Side-chain replacements in a minibinder against a Kribbella acetyltransferase

The target was a GNAT family N-acetyltransferase from Kribbella.

Target sequence: MLETVRVRPISATDWPHIAELEQAAYGPLGLSEGRHALESWRALSPETCFVLGEPGALRGYVLAIPFPYGDYPQLGSSAGTLVGSPNLHLHDLAVAPAFRRTGLGREIVTHVNAVARDRGFLTISLIALSGTELFWSSNGFRPDPAVPAPSGYGDNARYLTKVL

Starting binder sequence: SLLKKMERVLELFEEPGMNIMDIIAGVRAVRIRAEEIDEEIAEMLKEIEDELNGEEVDKDVARAKLKKAVELFRERLEEEEGQ

Folding the sequences together gives this model.
Amino acid sequence: MLETVRVRPISATDWPHIAELEQAAYGPLGLSEGRHALESWRALSPETCFVLGEPGALRGYVLAIPFPYGDYPQLGSSAGTLVGSPNLHLHDLAVAPAFRRTGLGREIVTHVNAVARDRGFLTISLIALSGTELFWSSNGFRPDPAVPAPSGYGDNARYLTKVL
Amino acid sequence: SLLKKMERVLELFEEPGMNIMDIIAGVRAVRIRAEEIDEEIAEMLKEIEDELNGEEVDKDVARAKLKKAVELFRERLEEEEGQ
Repeated sequence: MLETVRVRPISATDWPHIAELEQAAYGPLGLSEGRHALESWRALSPETCFVLGEPGALRGYVLAIPFPYGDYPQLGSSAGTLVGSPNLHLHDLAVAPAFRRTGLGREIVTHVNAVARDRGFLTISLIALSGTELFWSSNGFRPDPAVPAPSGYGDNARYLTKVL
Repeated sequence: SLLKKMERVLELFEEPGMNIMDIIAGVRAVRIRAEEIDEEIAEMLKEIEDELNGEEVDKDVARAKLKKAVELFRERLEEEEGQ
């Protein structure tokens, strides 16, 4: 019987580990934002940002923020002012390499969906990087042809959405 | 509840500076949910959605149609509770 790992709010001591996970996931792709930017996104909407795992042994994290539908943050910028939106944008999600293909990504997404519904969001959106399309489609995310192809997230990135 | 979501979308029409894409996405979201619940409401919402995506958008007309859809759905729920 496997022990269930809990999704929980981000604490101050998580940040060095979040930064390590983000660099590992996105640094090789040239898409890493760095710790300061990540902290600024979490600060905008603490109630929609989570980690998975024990302090000092994180298995993943997610930073989701209210953000206008069809739009998205520029990588490397700091968060601006919170804009009221019924759309929750899943800006950043990473699972530690050792825990990939164990269902943790789906578990994080399922938790975010539940929180978003509870908080009255109508839609959730994200930028799917090239090669991740099957993961996101299996979680119910679909492209929206009315939204232009994203820029700044590498070739073949797609803007995906889900109705909550 | 679908009714509460429809009322939420109606509020978006009245918020100063609300992005039109947020409004369109909201109408689509409630249309999709309505397709599982009430076919006539879903058809009314689809018409509103199509109008908002059209060439000559009249936001006030779309809002009025949504208000009518909300009122109709509320009446149907009240009738079901009274049976």

All structures and outcomes here came from computational prediction, and none was measured in an assay.

Round 1. The replacement D22Y altered a residue in the binder's second helix. D22 had hydrogen-bonded to target S85 and to the backbone of target Y69, while resting against target P86. The predicted affinity of the variant came out far behind that of the starting binder, which remained the parent sequence. No reliable bound arrangement emerged. An aromatic ring was probably too large for a site where the short aspartate had fitted between two target loops.

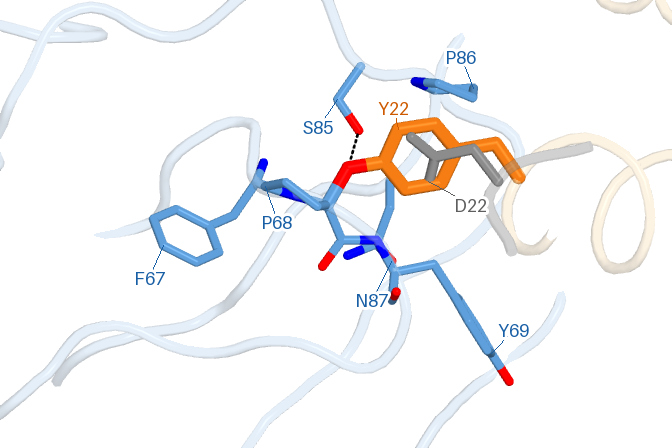
D22Y near target Y69, S85 and P86, with the old side chain in gray, the new one in orange and target residues in blue. Dashes in these pictures mark polar contacts in a single prediction; only those that persist from model to model count as bonds in the text.

Round 2. A25L and R28N were made together in the second helix. Binder A25 had lain against target Y69, and binder R28 had formed a hydrogen bond to Y69 and a salt bridge with target D144. Predicted binding after these replacements was much weaker, and both were discarded. The model could not place this binder with confidence. Leucine may have crowded Y69 where a methyl group had sufficed, or asparagine, a poor helix former, may have unsettled the helix. The round did not separate their effects.

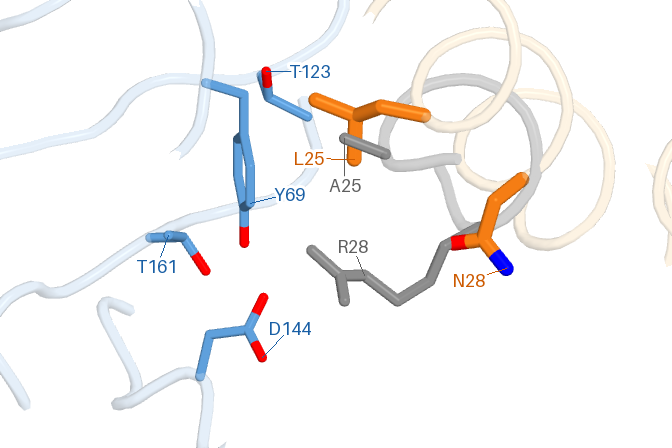
A25L and R28N with target Y69, T123, D144 and T161.

Round 3. G26S added a side chain to the second helix at a point that had only grazed target L122. Its computed effect on binding was a probable improvement, and the variant became the parent sequence. S26 itself made only light contact with target P86 and L122, but binder A29 and V30 now settled against L122. The benefit was therefore likely to be indirect: a small side chain in place of flexible glycine may have steadied the helix or adjusted its seating over the leucine.

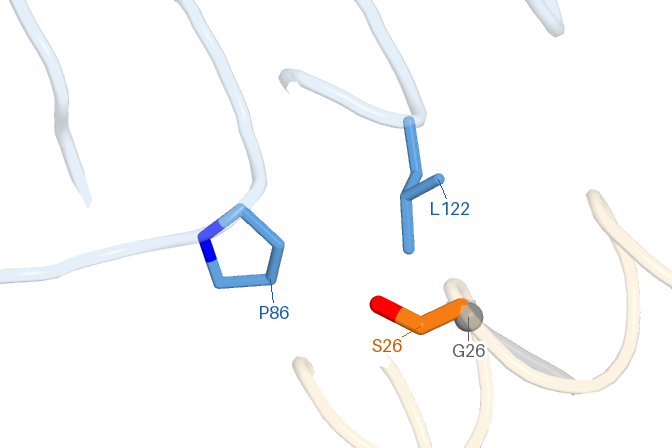
G26S beside target P86 and L122.

Round 4. V30Y replaced the binder valine that had just come to rest on target L122. The binder bearing it was predicted to underperform the parent sequence by a wide margin, so valine stayed. No dependable complex was obtained. A compact aliphatic group suited contact with a leucine, whereas the long, rigid tyrosine side chain plausibly held the two surfaces apart.

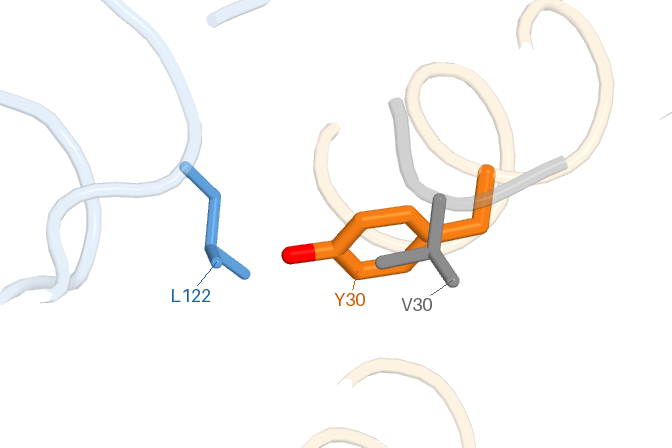
V30Y beside target L122.

Round 5. I24A shortened a residue of the binder's second helix that had no lasting contact with the target. The variant's modelled affinity fell behind that of the parent sequence, and it was dropped. A24 likewise stayed clear of the target. Elsewhere, binder M18 gained contact with target P86, while binder K5 lost its packing against target L122. The isoleucine may have supported the binder's own structure, so that removing its bulk shifted the residues that did meet the target.

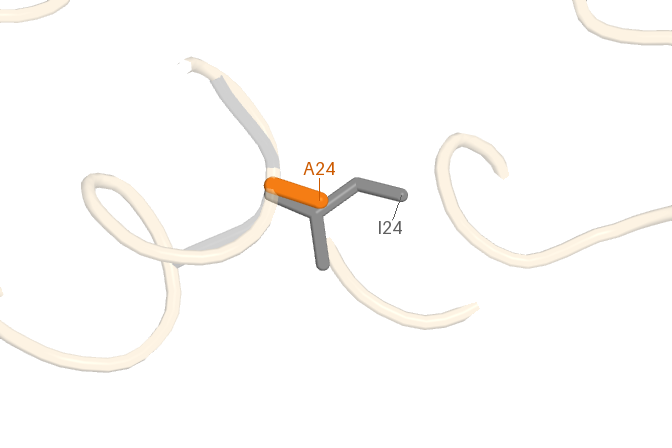
I24A, with no target residue close enough to be drawn.

Round 6. E15D changed a binder loop residue that did not engage the target, and M21K changed a second-helix residue that had lightly brushed target Y69. Binding after the pair was predicted to be stronger, and both were carried forward. D15 remained free of the target, and K21 still only brushed Y69. The gains lay elsewhere: binder R8 hydrogen-bonded to the backbone of target G120 and binder R33 packed against target V163, although binder D22 lost contact with target P68. This suggested a small adjustment of the whole interface, which could not be assigned to either replacement.

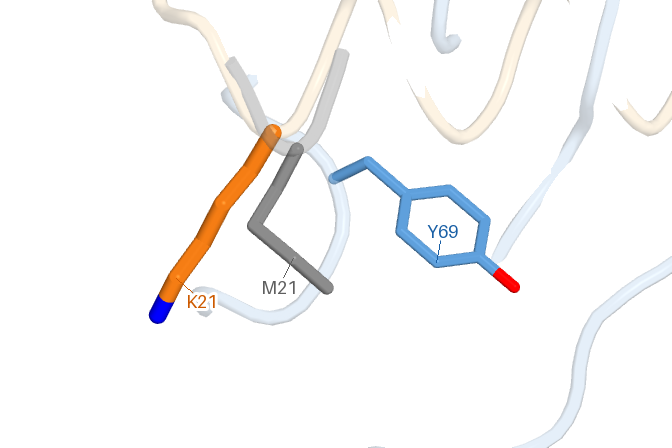
M21K beside target Y69.

Round 7. S26T added a methyl group to the binder serine that lay just within reach of target P86 and L122. The prediction was a probable impairment of binding, and a large one, so serine was retained. T26 packed against both target residues, but the hydrogen bond from binder R8 to the backbone of target G120 disappeared. The branched side chain may have acted as a wedge, making closer local contact at the expense of the fit nearby.

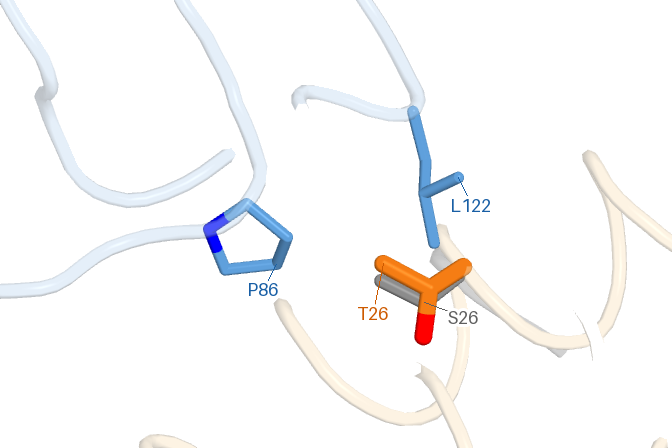
S26T beside target P86 and L122.

Round 8. R28Q removed the charge from a binder residue that by then only skirted target Y69 and D144. The binder bearing it performed like the parent sequence in the prediction and was not adopted. Q28 made no persistent contact with the target. The salt bridge seen in the starting design thus appeared dispensable in this background. That cast suspicion on A25L in round 2, although asparagine at position 28 was never tested alone.

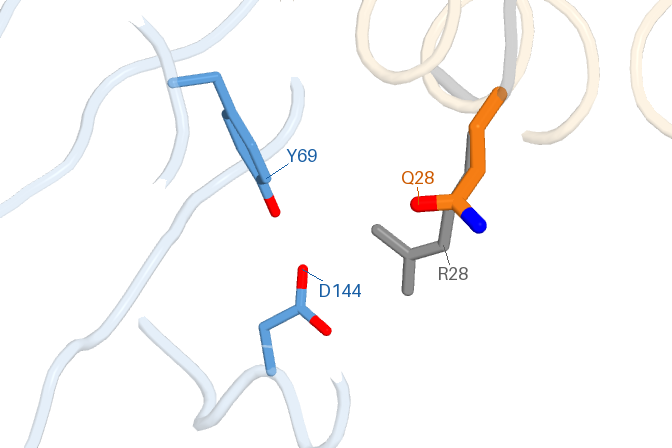
R28Q with target Y69 and D144.

Round 9. M18F, S26P and V30L were combined. In the binder, loop residue M18 had lightly touched target G84 and P86, S26 had lightly touched target P86 and L122, and V30 had packed against L122. The computed affinity of this variant came out far behind that of the parent sequence, and none of the replacements was kept. Its position on the target was uncertain. Proline was a natural suspect, since within a helix it lacks the amide hydrogen needed for backbone bonding, but the larger side chains at 18 and 30 could also have contributed.

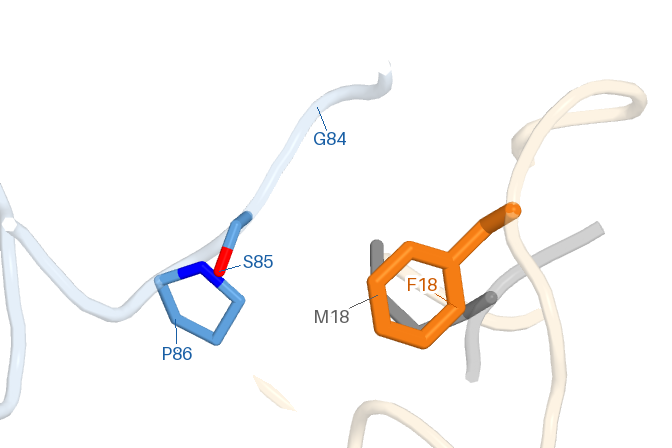
M18F near target G84, S85 and P86.

Round 10. N19P altered a binder loop residue that had grazed target P68. It came with I20N at the start of the second helix and E81G in the fourth, neither position being in steady contact with the target. Predicted binding after these replacements was stronger, and all three entered the parent sequence. P19 lay against target L82, while N20 and G81 made no regular contact. Binder R8 gained a hydrogen bond to the backbone of target G84. Binder D22 gave up its bond to target S85 and its contact with P86, and packed against target P68 and Y69 instead. Proline may have stiffened the loop while offering the leucine a nonpolar ring, but its share of the gain was not isolated.

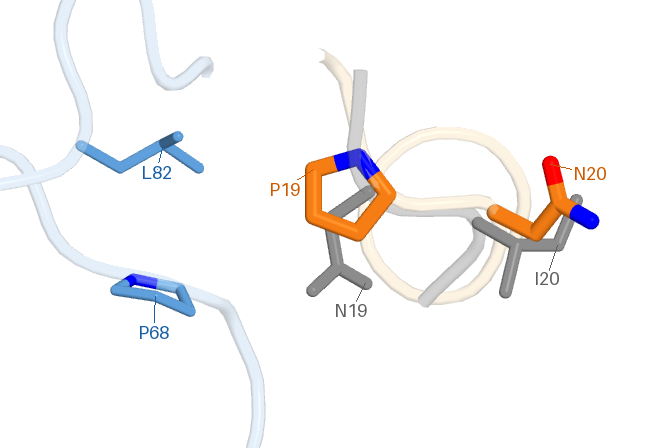
N19P and I20N with target P68 and L82.

Round 11. E80R reversed a charge in the binder's fourth helix, where the glutamate had no stable contact with the target. For predicted binding it was a probable wash, and the parent sequence stood. The arginine found no partner on the target either, which presumably explained why the charge mattered so little.

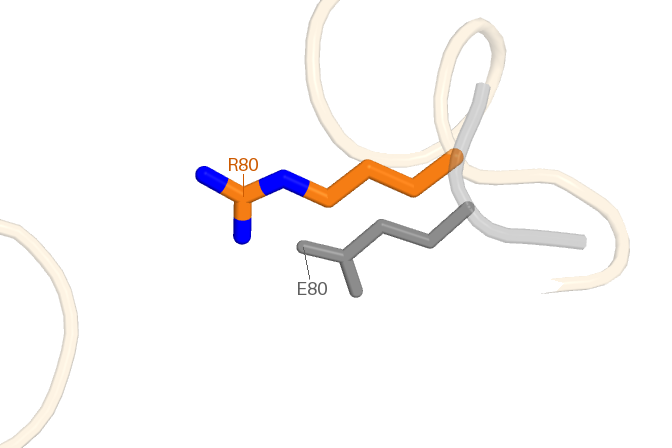
E80R, with no target residue near enough to appear.

Round 12. F13L in the binder's first helix was paired with E75K in the fourth, both at positions outside the interface. The resulting binder was modelled to perform like the parent sequence, and neither replacement was kept. L13 and K75 also stayed off the target. Leucine preserved the hydrophobic character of position 13, which may have been all the fold required.

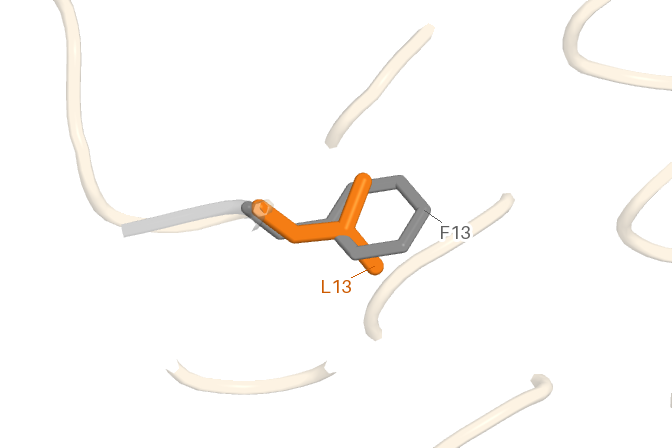
F13L, with no target residue within drawing range.

Round 13. L12V and D22V placed valine at two interface positions of the binder. L12 had rested on target P86, and D22 had packed against target P68 and Y69 while hydrogen-bonding to the Y69 backbone. The variant's predicted affinity came out even with that of the parent sequence, which was retained. V12 still met P86, and V22 lay against P68 and P86 without the hydrogen bond. Binder R8 gained packing with target P86 and G120, and binder M18 moved from P86 to target S85. New nonpolar contacts may have offset the lost bond. Taken with round 1, this suggested that size mattered more than charge at position 22, although the backgrounds differed and valine was not tried alone.

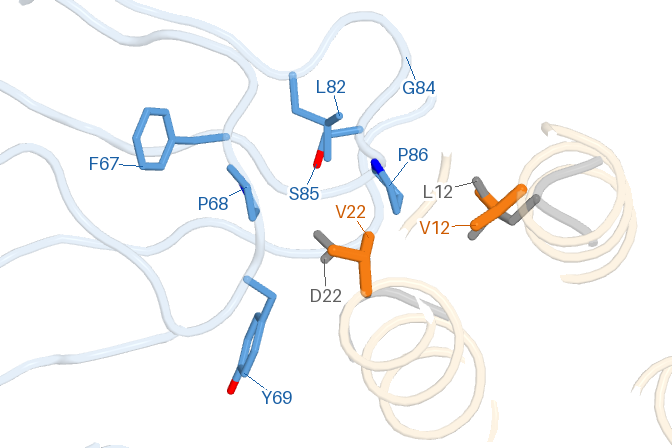
D22V and L12V with target P68, Y69, S85 and P86.

Round 14. L10V in the first helix and L66M in the fourth replaced binder leucines that had no sustained contact with the target. Computed binding afterward was about the same, and the leucines were kept. Neither new side chain reached the target. These exchanges among hydrophobic residues probably left the binding face much as it was.

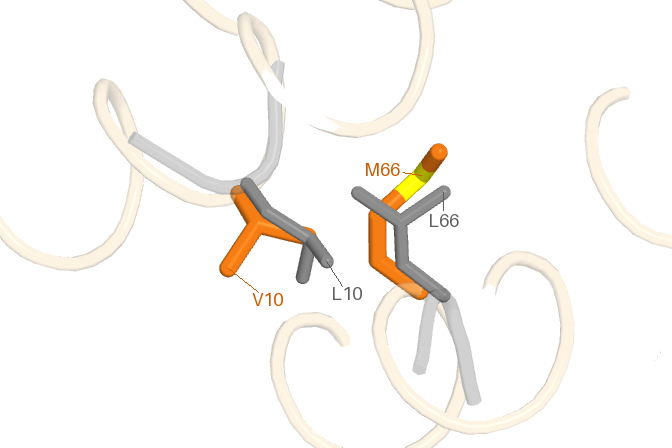
L10V and L66M, with no target residue close enough to show.

Round 15. A62L enlarged a residue in the binder's fourth helix that lay outside the interface. The prediction for binding was again a probable wash, and alanine stayed. L62 did not engage the target, so the added bulk apparently had nothing there to pack against or obstruct.

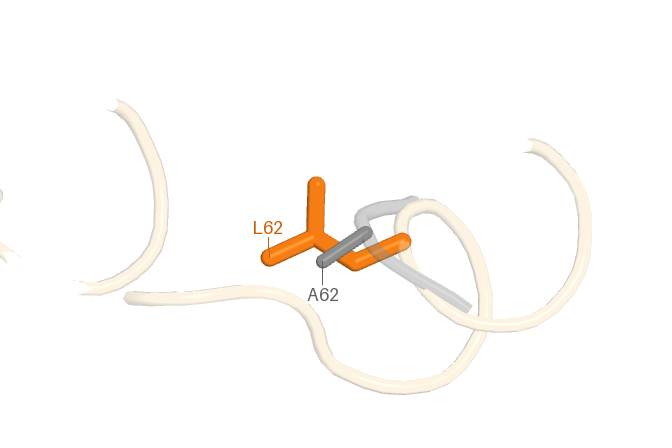
A62L, with no target residue near enough to be drawn.

Round 16. E75K and E80R, both seen in earlier rounds, were combined in the binder's fourth helix, where neither glutamate had engaged the target. The binder bearing them was expected to perform like the parent sequence and was set aside. Both basic side chains remained without target partners. Even a double charge reversal on this helix seemed to have little influence on recognition.

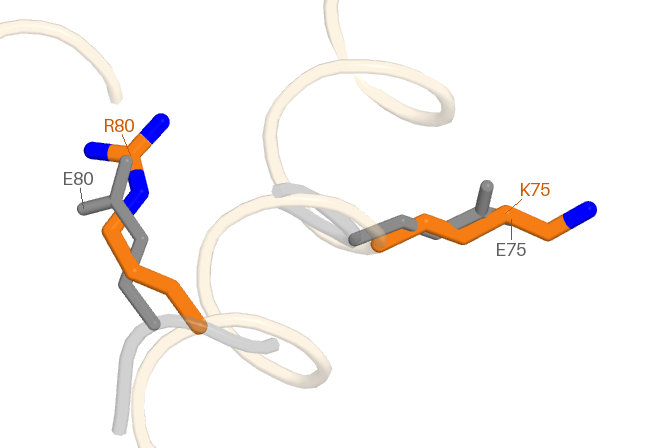
E75K and E80R, with no target residue in drawing range.

Round 17. K21M restored the original methionine at a binder position where lysine had come to hydrogen-bond to the backbone of target Y69. It was accompanied by V61A and E80R, at fourth-helix positions off the interface. The variant's modelled affinity was level with that of the parent sequence, which went unchanged. M21 packed against Y69, binder D22 recovered its hydrogen bond to target S85, and A61 and R80 made no steady contact. Position 21 seemed able to meet Y69 through either a polar tip or a nonpolar chain, a further reason not to credit lysine alone for round 6.

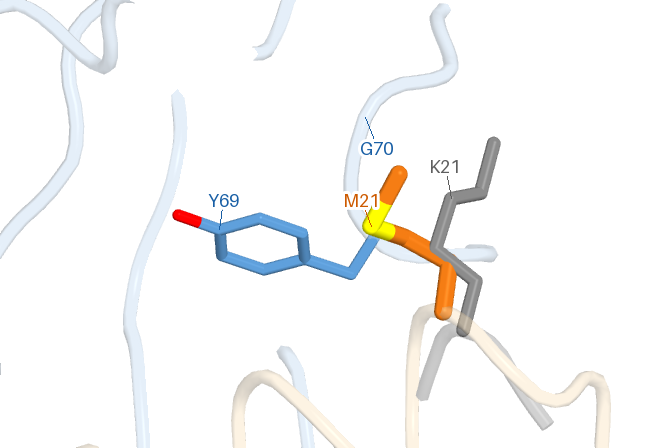
K21M beside target Y69 and G70.

Round 18. F73L removed an aromatic ring from the binder's fourth helix, at a position with no regular target contact. Predicted binding was essentially the same, and phenylalanine was retained. L73 also made no contact, and probably served as an adequate hydrophobic substitute within the binder.

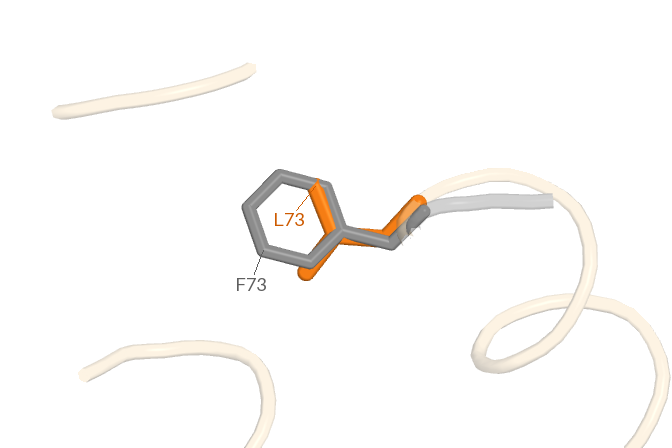
F73L, with no target residue close enough to appear.

The best design was the parent sequence established in round 10, carrying E15D, N19P, I20N, M21K, G26S and E81G. It was predicted to bind far better than the starting design, and its interface was modelled with confidence.

Final binder sequence: SLLKKMERVLELFEDPGMPNKDIIASVRAVRIRAEEIDEEIAEMLKEIEDELNGEEVDKDVARAKLKKAVELFRERLEEEGGQ

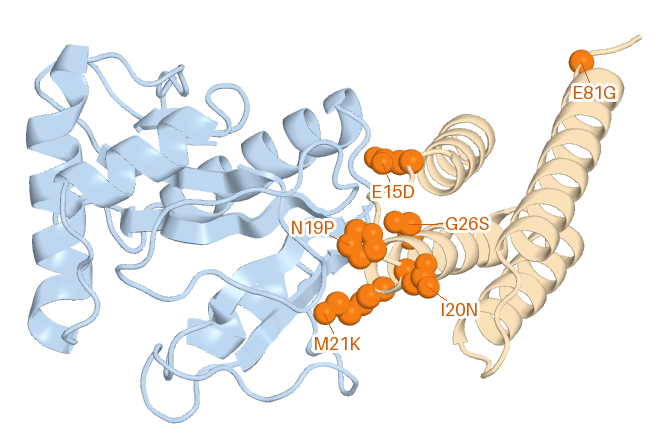
The whole final complex, with the target in pale blue, the binder in pale orange and the side chains that differ from the start as orange spheres.

The predictions favored a binder whose first two helices and connecting loop fitted closely against a target surface made mostly of loops. Nonpolar contact centred on target L122, met by binder A29, V30 and the long side chains of K5 and R8, and on target V163, met by binder A29, I32 and R33. Binder L12 and M18 covered target P86, P19 met target L82, and D22 and A25 lay against target Y69. The hydrogen bonds went to the target's backbone: binder K5 to L164, R8 to G84 and G120, K21 and D22 to Y69, and R33 to V163 and L164. Long basic side chains suited this role, although those at 5, 8 and 33 were never varied.

Along the second helix, the predictions favored small side chains facing the target: serine at 26, valine at 30, aspartate or possibly valine at 22, and probably alanine at 25. Position 21 appeared to accept lysine or methionine, position 28 did not need its charge, and isoleucine was preferred to alanine at 24 despite lying off the interface. The replacements to avoid were tyrosine at 22 or 30, threonine at 26 and, by inference, proline within this helix. Changes of charge or size confined to the fourth helix offered no predicted gain.